Side-chain swaps in a minibinder against a polymerase nucleotidyl transferase domain-containing protein

The target is a polymerase nucleotidyl transferase domain-containing protein from Actinomycetota.

Target sequence: MDWEAWLRTAAKRPSDHETEKRDRAEREIRDALSEYEPLRGRPYRVYAKGSYVNNTNVRLNFDVDIAVEYEGYFYSDLSFDLKGQDKSVVGVVDSDDPYERDDFKADIRRALENAFGKPSITEGDIAYRVRENKTTLPADVVPSWEYRRYDRIVNGVPVFHIGSRVYPKSGGFKNNFPAIQLRNGRAKTQATSRRYKRMVRALKKLQMKLVNDRVLEKELPSYLVECIVYNVPNQYFNHSTYLADMRAVLAYIFNETLPAGNWNDWHEVHELTYLFRGGGAWSREDVHNLASETWDYIGFD

Starting binder: RDRFDLEKELYYIDDLFDFFQDLRDGDGSRFDNIDPEDVYYLFEVFRYYFERNYDYFDDEFGFTPSDLDRLDRFLYD

Structure prediction before any mutation:
């Protein structure tokens, strides 16, 4: 196997044709919502999400995730450095908006059913799946709410990080920071002469190949792969070949995910939360195993 | 479920605008007691307010998306 050629192909970004199919799916979802009278005038926005949007373990067969985010109110979090303080100290008050979360979810579902037909819509834990048609990819439509993490007050101005919150059907909620993730990923891609994103894509494709060859039982979530490669210092992406970069990246991940390694200090791509300190959502052992099995599969020694 | 107190929001916006105008004009004395990292956090809050208040920024300050881009480049160059 010419692994350098394989890695260069695996690192390529989606084609223009694939991008057009995603853009069309987003437009059809936006149109379906805009044509549904109960949503007219309500403050929401629609945007495509990258690979991050489904770090909640929702399995997608397709590349298109569409957030539908209600902006009539937001959810504040003062539980970090401002713990114990009332939200009024950051200029926030209770919303009296009568439009509940379940109202928003129901209206999104009805809009999609009106536009695409009831049989085309399947309700999942965090998303409504819209079945593919002749001209579009299938889409996951994710009802979302704005989340604000308030960490400090600087010179009398509250500092907060903008995130997104979803409320799974199964209960609880999940927060993420898709805009910060996108920005930090772009910054690291630039700082590594485009190699960061290329190694992320290549590793995602490698784990698919290992699962197809039954070396691995299952893929890690795409977001987790993005996070583990993000934590590799920029200097490991400095080689003349993709193969040398992948070797260095896998060695670092392997070494740092040993029990005595620095894995417990790793952050998610947005750098606001620790990757492995959140109550067992992610497995250090699975990441270590991915690095080990991929190393052996390529034949590094 | 939360919303901004409108009067406090406008106060924060005005304060942030003045802060970044002084920074851009080279008034270093205003920043002697501010952690450099906090300047970037303040800028992200400023960006947030700008993106939701285009008319206010244009009407009150004559501040446009092009002005925000120039400020961003000034802070991160």
């Amino acid at each position: 196997m010419d692994w350098e050629a394989w890695l260069r192909t695996a690192a390529k970004r989606p084609s223009d044709h694939e991008t057009e199919k995603r853009d069309r799916a987003e437009r059809e979802i936006r149109d379906a919502l805009s044509e549904y009278e109960p949503l007219r005038g309500r403050p929401y926005r629609v945007y495509a999400k990258g690979s991050y949007v489904n770090n909640t373990n929702v399995r997608l067969n397709f590349d298109v995730d569409i957030a539908v985010e209600y902006e009539g109110y937001f959810y504040s979090d003062l539980s970090f450095d401002l713990k114990g303080q009332d939200k009024s100290v950051v200029g926030v008050v209770d919303s009296d908006d009568p439009y509940e979360r379940d109202d928003f979810k129901a209206d999104i579902r009805r809009a999609l059913e009106n536009a695409f037909g009831k049989p085309s819509i399947t309700e999942g834990d965090i998303a409504y799946r819209v079945r593919e048609n002749k001209t579009t990819l299938p889409a996951d439509v994710v009802p979302s709410w704005e989340y604000r993490r308030y960490d400090r007050i600087v010179n009398g101005v509250p500092v907060f990080h903008i995130g997104s919150r979803v409320y799974p059907k199964s209960g609880g909620f999940k927060n993420n920071f898709p805009a910060i993730q996108l920005r930090n990923g772009r910054a690291k891609t630039q700082a590594t002469s485009r190699r960061y994103k290329r190694m992320v894509r290549a590793l995602k494709k490698l784990q698919m190949k290992l699962v197809n060859d039954r070396v691995l039982e299952k893929e890690l979530p795409s977001y987790l792969v993005e996070c583990i490669v993000y934590n590799v210092p920029n200097q490991y992406f400095n080689h003349s070949t993709y193969l040398a970069d992948m070797r260095a990246v896998l060695a670092y991940i392997f070494n740092e995910t040993l029990p005595a390694g620095n894995w417990n200090d790793w952050h998610e791509v947005h750098e606001l939360t620790y990757l492995f300190r959140g109550g067992g959502a992610w497995s250090r052992e699975d990441v270590h195993n991915l690095a080990s099995e991929t190393w052996d599969y390529i034949g590094f020694d | 479920r939360d919303r901004f107190d409108l009067e406090k929001e406008l106060y924060y916006i005005d304060d942030l605008f003045d802060f970044f105008q002084d920074l851009r004009d080279g008034d270093g004395s205003r920043f002697d007691n501010i952690d450099p990292e906090d300047v970037y956090y303040l800028f992200e809050v400023f960006r947030y307010y700008f993106e939701r208040n285009y008319d206010y920024f244009d009407d009150e300050f004559g501040f446009t998306p092009s002005d925000l881009d120039r400020l961003d480049r000034f802070l991160y160059d």

The structures are predicted, and every binding outcome is inferred from them rather than measured.

Step 1. R1K+D2Y+R3K+Y12D is predicted to weaken binding. On the binder's short N-terminal strand, Y2 keeps its backbone pairing with target F74 but gives up aspartate's salt bridge to K87 and hydrogen bonding to S76. In the first helix, D12 only grazes target P158, where tyrosine packed. Either loss could outweigh K3's new salt bridge to target D96. The starting design remains the parent sequence.

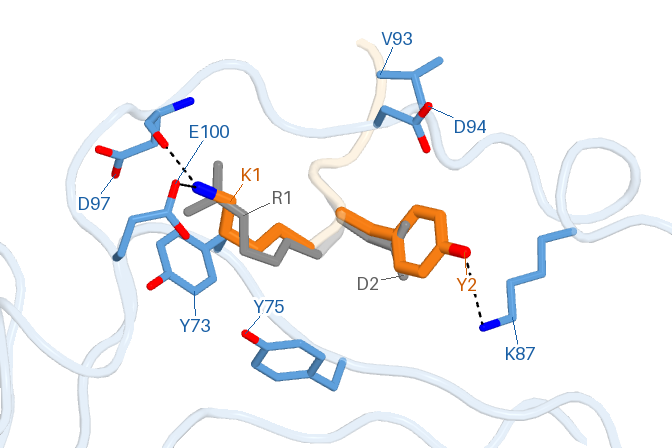
R1K and D2Y near target Y73, Y75, K87 and E100, with old side chains gray, new ones orange and target residues blue. The close-ups each come from a single predicted structure, whose polar contacts are dashed; the description keeps to bonds found in a majority of the models.

Step 2. With R1K+R3K+Y41Q+E60R, predicted affinity rises. K1 loses a hydrogen bond to the target's Y99 backbone but keeps the E100 salt bridge, and K3 again pairs with D96. In the second helix, Q41 trades packing on target H161 for a hydrogen bond to R152, while R60 makes no lasting contact. The lysines also appeared in step 1, so they do not guarantee a gain. This becomes the parent sequence.

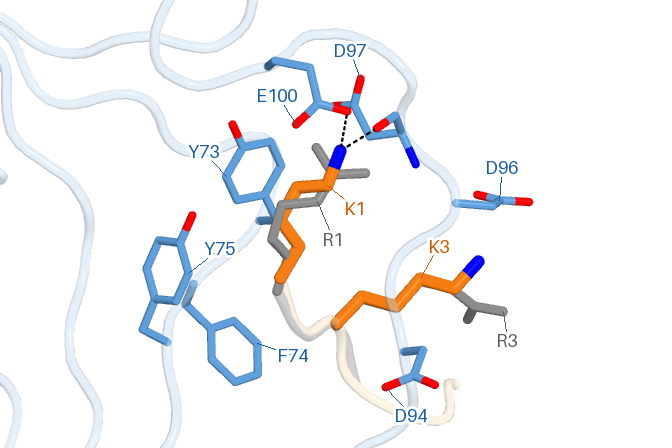
R1K and R3K beside target Y73, Y75, D96, D97 and E100.

Step 3. Predicted affinity falls with D5L+Y12W. Just after the strand, L5 keeps the backbone hydrogen bond to target G91 and adds packing on V93. W12 spreads from target P158 onto V90, G91 and V157 and hydrogen bonds to the G156 backbone. These richer contacts do not explain the result, and neither swap is kept.

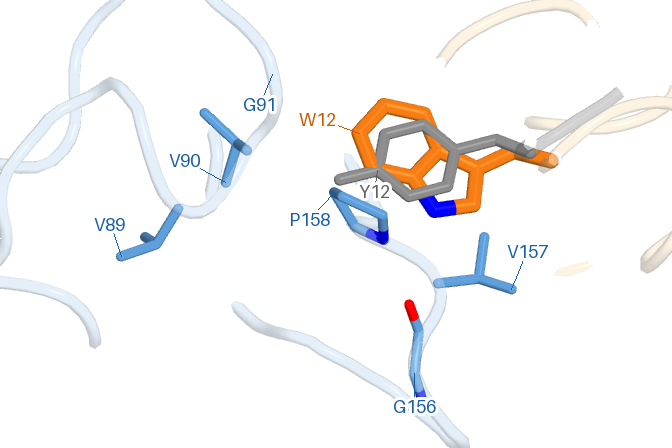
Y12W among target V90, G91, G156, V157 and P158.

Step 4. I34L+P36R is predicted to strengthen binding. The binder's loop residue 34 merely shifts from brushing target N155 to brushing V154, and position 36 has no steady target contact before or after. The interface offers little explanation, though removing proline from the second helix might alter the binder's own fold. Both swaps enter the parent sequence.

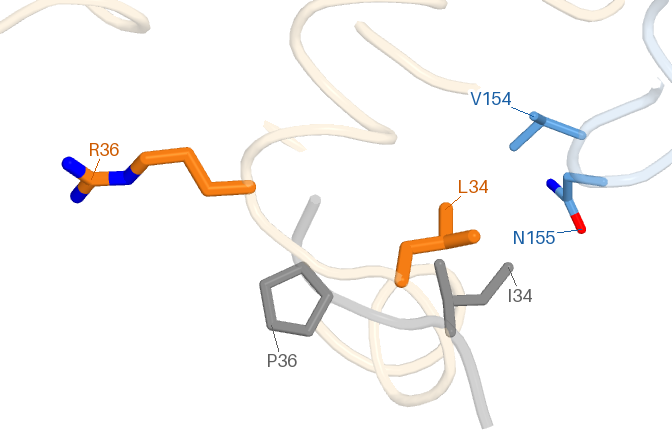
I34L and P36R, with target V154 and N155.

Step 5. For D2I+K3F+L16Y+Y48E, predicted affinity falls sharply. The variant cannot be placed reliably on the target, so only the old contacts offer clues. The swaps remove the charges that paired with target K87 and D96, and replace the leucine resting on V157. They also put an acid where tyrosine lay against target E146, R148, F160 and I162. The parent sequence stands.

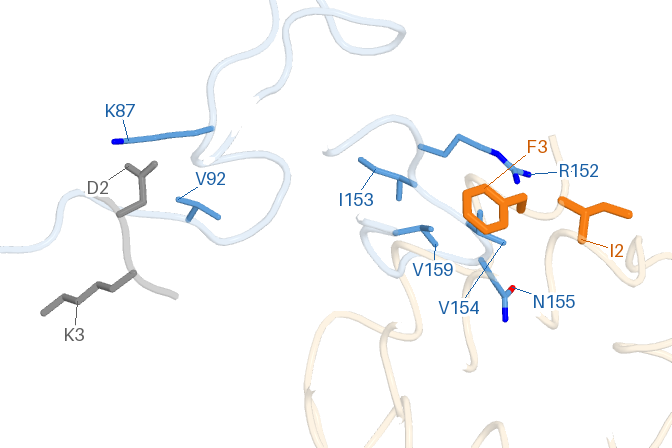
D2I and K3F in the variant laid onto the parent's pose, with target residues including K87 and V92.

Step 6. K8L+R52Y is predicted to weaken binding. In the first helix, L8 still lies on target G91 but cannot donate lysine's hydrogen bond to the S88 backbone. In the second, Y52 forfeits salt bridges to target E71 and E146. Losing these polar links plausibly costs more than is gained by removing a positive charge near target R45. The pair is dropped.

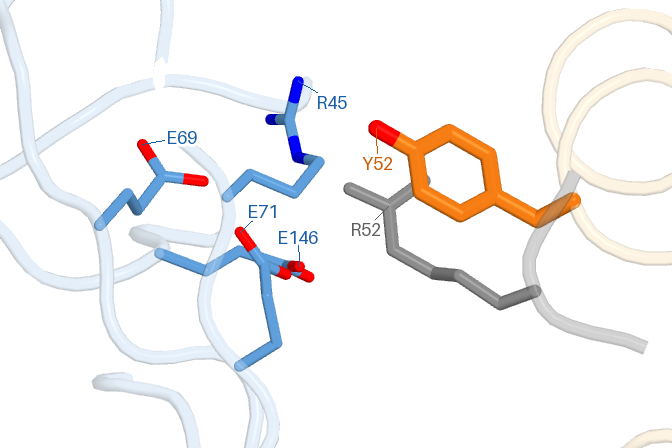
R52Y near target R45, E69, E71 and E146.

Step 7. A large fall in predicted affinity follows D15A+L34M+L42A+Y48R. Alanine at 42 is too short to keep leucine's packing on target V154 and V157. R48 forms a salt bridge with target E146, but it leaves F160 and brings like charge close to R148. Positions 15 and 34 touch only lightly either way, so the lost nonpolar packing is the likelier cause. Nothing carries forward.

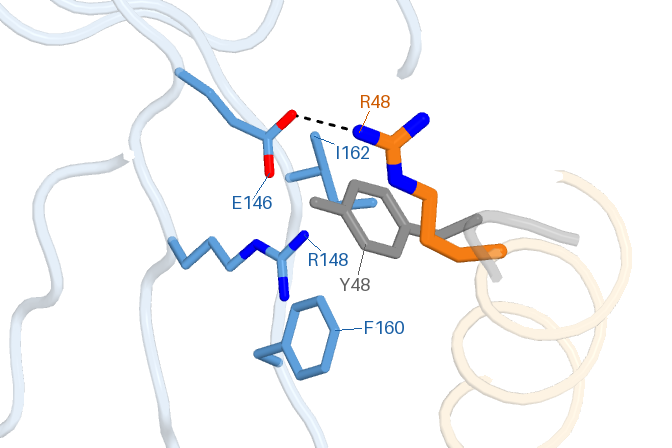
Y48R among target E146, R148, F160 and I162.

Step 8. K1R+K3F+D38N+Y49F lowers predicted affinity. R1 regains the hydrogen bond to the target's Y99 backbone but loses the E100 salt bridge. F3 cannot pair with target D96, and neutral N38 reduces the R152 salt bridge to a hydrogen bond. F49 loses a faint contact with target F160. Weaker charge pairing is a reasonable reading, and the parent sequence is unchanged.

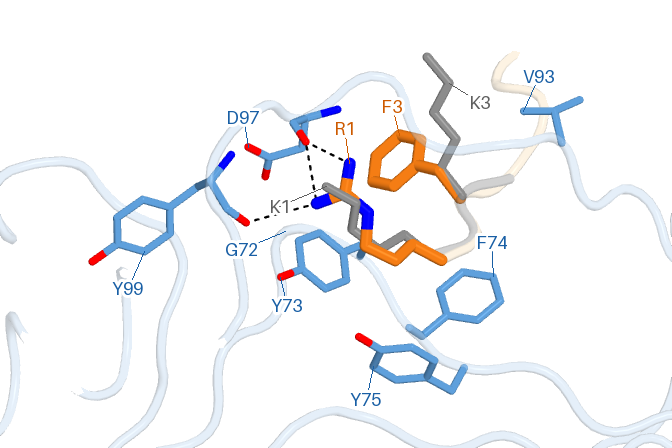
K1R and K3F beside target Y73, Y75, V93, D97 and Y99.

Step 9. L16F+L42D is predicted to weaken binding greatly, and no dependable bound arrangement emerges. In the parent sequence, both leucines meet target V157, and L42 also covers V154. Aspartate is costly to bury against valines, and a rigid ring may fit poorly at 16, but the effects cannot be separated. Both leucines stay.

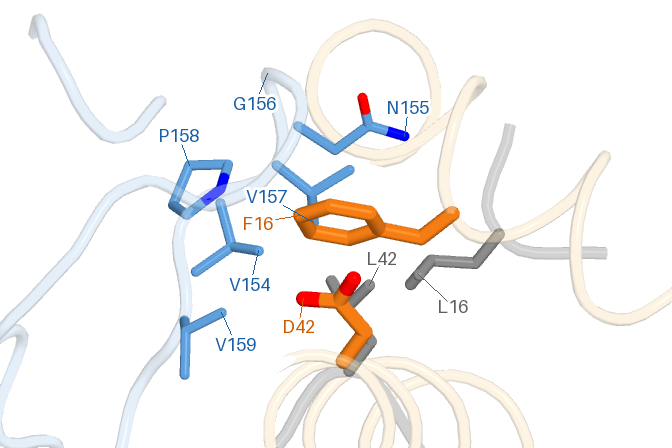
L42D and L16F in the variant laid onto the parent's pose, near target V154, V157 and V159.

Step 10. With K8R+L16V, predicted affinity drops steeply. Yet R8 keeps lysine's contacts with target S88 and G91, and V16 still packs on V157. Elsewhere, binder E9 gains a salt bridge to target R148, while binder F4 leaves F160. These changes hardly account for so large a fall, although every replacement of L16 so far accompanies one. The variant is set aside.

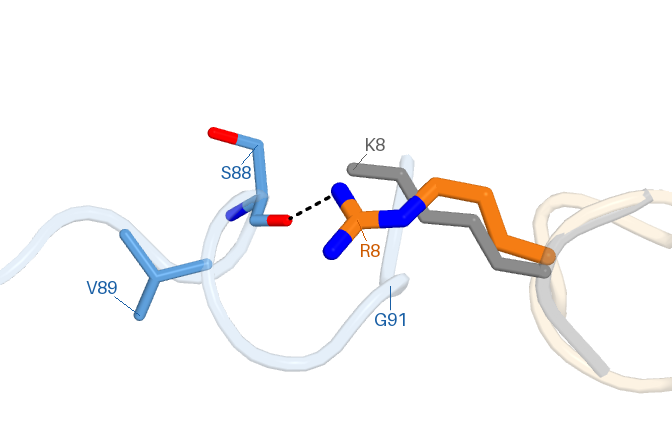
K8R next to target S88, V89 and G91.

Step 11. K3Q+K8F is predicted to weaken binding. Q3 keeps its backbone pairing with target V93 and hydrogen bonds to S95, but loses the D96 salt bridge and its packing on V93. F8, like leucine earlier, rests on target G91 without bonding to S88. The lysines seem to offer more than these neutral replacements, and both remain.

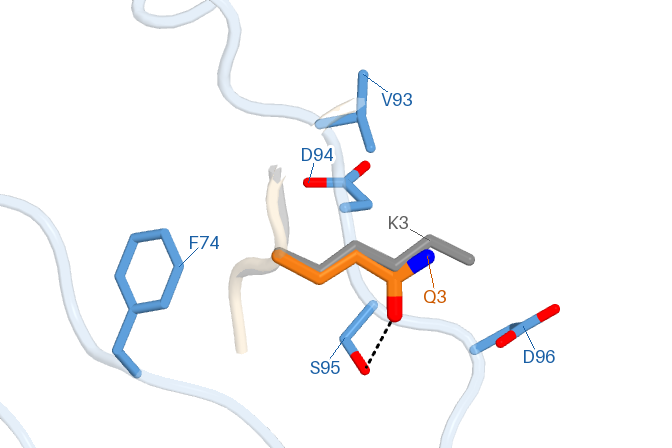
K3Q alongside target V93, D94, S95 and D96.

Step 12. Predicted affinity falls for F4W+D38E+L42M+Y48F. On the binder strand, W4 meets the same target residues as phenylalanine: F74, R148 and F160. E38 retains the salt bridge to target R152 but leaves V154, and M42 no longer packs on V157. Lacking a hydroxyl, F48 loses its hydrogen bonds to target E146 and R148. Poorer coverage of the valines may contribute, and the parent sequence holds.

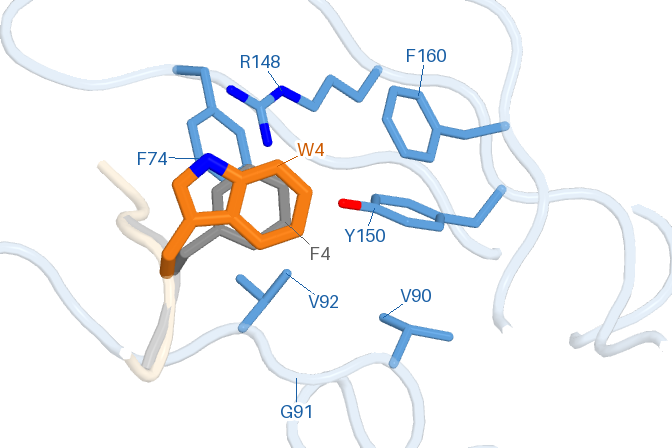
F4W among target F74, V92, R148 and F160.

Step 13. D2P+K8H+L42V+Y48F is predicted to weaken binding. Proline has no backbone NH to donate, and P2 loses the strand pairing with target F74 along with aspartate's links to S76 and K87. H8 misses target S88, V42 reaches V154 but not V157, and F48 again lacks tyrosine's hydrogen bonds. With so many losses, no single cause can be assigned. None of the swaps is kept.

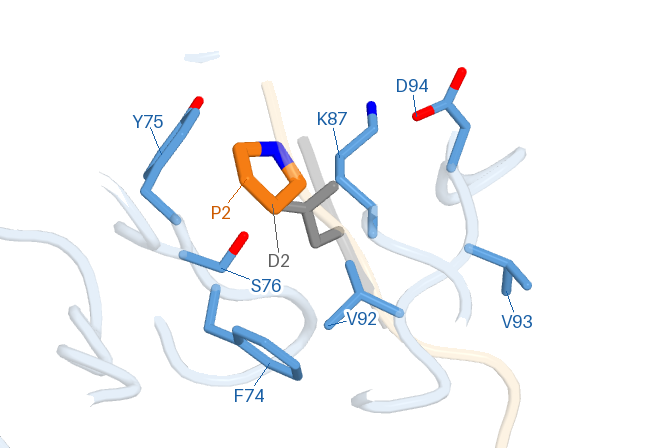
D2P beside target F74, Y75, S76, K87 and V92.

Step 14. K3G+D5M+D38Y+E44D brings a fall in predicted affinity. G3 retains only its backbone bond to target V93, and M5 packs on V93 but loses the backbone bond to G91. Y38 hydrogen bonds to target R152 without aspartate's charge pairing, while the shorter D44 still reaches R183. A looser strand and lost salt bridges are plausible causes. The parent sequence stays.

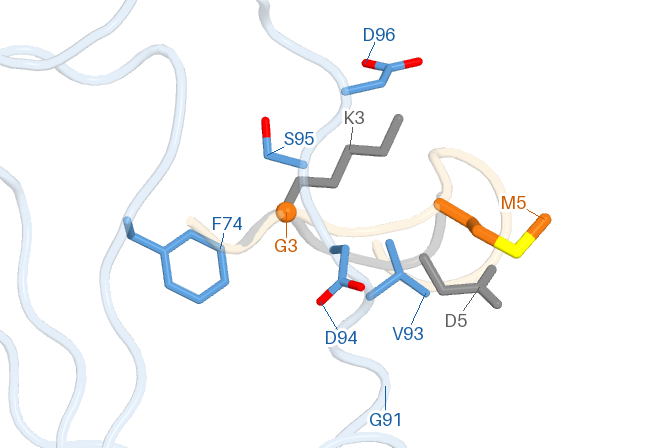
K3G and D5M along target G91, V93, S95 and D96.

Step 15. With Y12W+D15Y+Y48L+R52K, predicted affinity rises. W12 repeats its broad contact with target V90, G91, V157 and P158, and Y15 adds packing on V157 and a hydrogen bond to N155. L48 gives up tyrosine's hydrogen bonds but stays on target F160 and I162. K52 loses target E71, keeps the E146 salt bridge and packs on I162, despite nearby R148. Binder Y49 settles onto target F160 as binder F4 leaves it. Wider nonpolar coverage may explain the gain, but W12 also featured in step 3, so it cannot take the credit alone. All four swaps are kept.

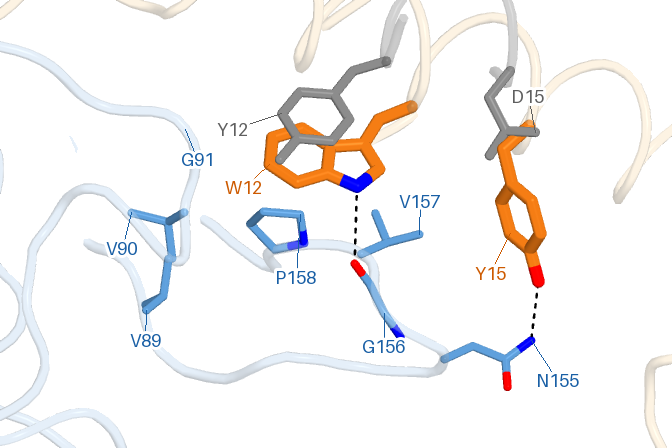
Y12W and D15Y against target V90, G91, N155, V157 and P158.

The best design combines the swaps from steps 2, 4 and 15. It has a confidently modelled interface and is predicted to bind far more strongly than the start.

Final binder: KDKFDLEKELYWIDYLFDFFQDLRDGDGSRFDNLDREDVYQLFEVFRLYFEKNYDYFDDRFGFTPSDLDRLDRFLYD

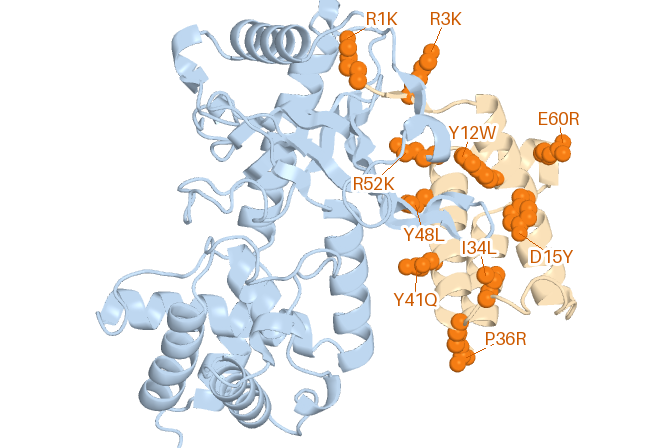
The whole final complex, with the target pale blue, the binder pale orange and side chains that differ from the start as orange spheres.

Since swaps always came in groups, the preferences at individual positions are inferences. The predictions favor an N-terminal strand whose backbone pairs with target F74, G91, V93 and S95, with binder K1 facing E100, D2 facing S76 and K87, and K8 reaching the S88 backbone. Lysine is also favored at 3, although its D96 salt bridge is absent from the final model. Proline at 2, glycine at 3 and greasy residues at 5 or 8 appear only in variants predicted to bind more weakly.

Over the target's largely nonpolar stretch from V154 to I162, the predictions favor leucines at binder positions 16 and 42, supported by V45 and by the combination of W12, Y15 and L48. Around this patch they favor complementary polar groups: binder D38 and Q41 at target R152, an acid at 44 for R183, and a positive residue at 52 for E146. The clearest things to avoid are replacing L16, putting alanine or aspartate at 42, and placing a charge at 48, since each accompanies a large fall in predicted affinity.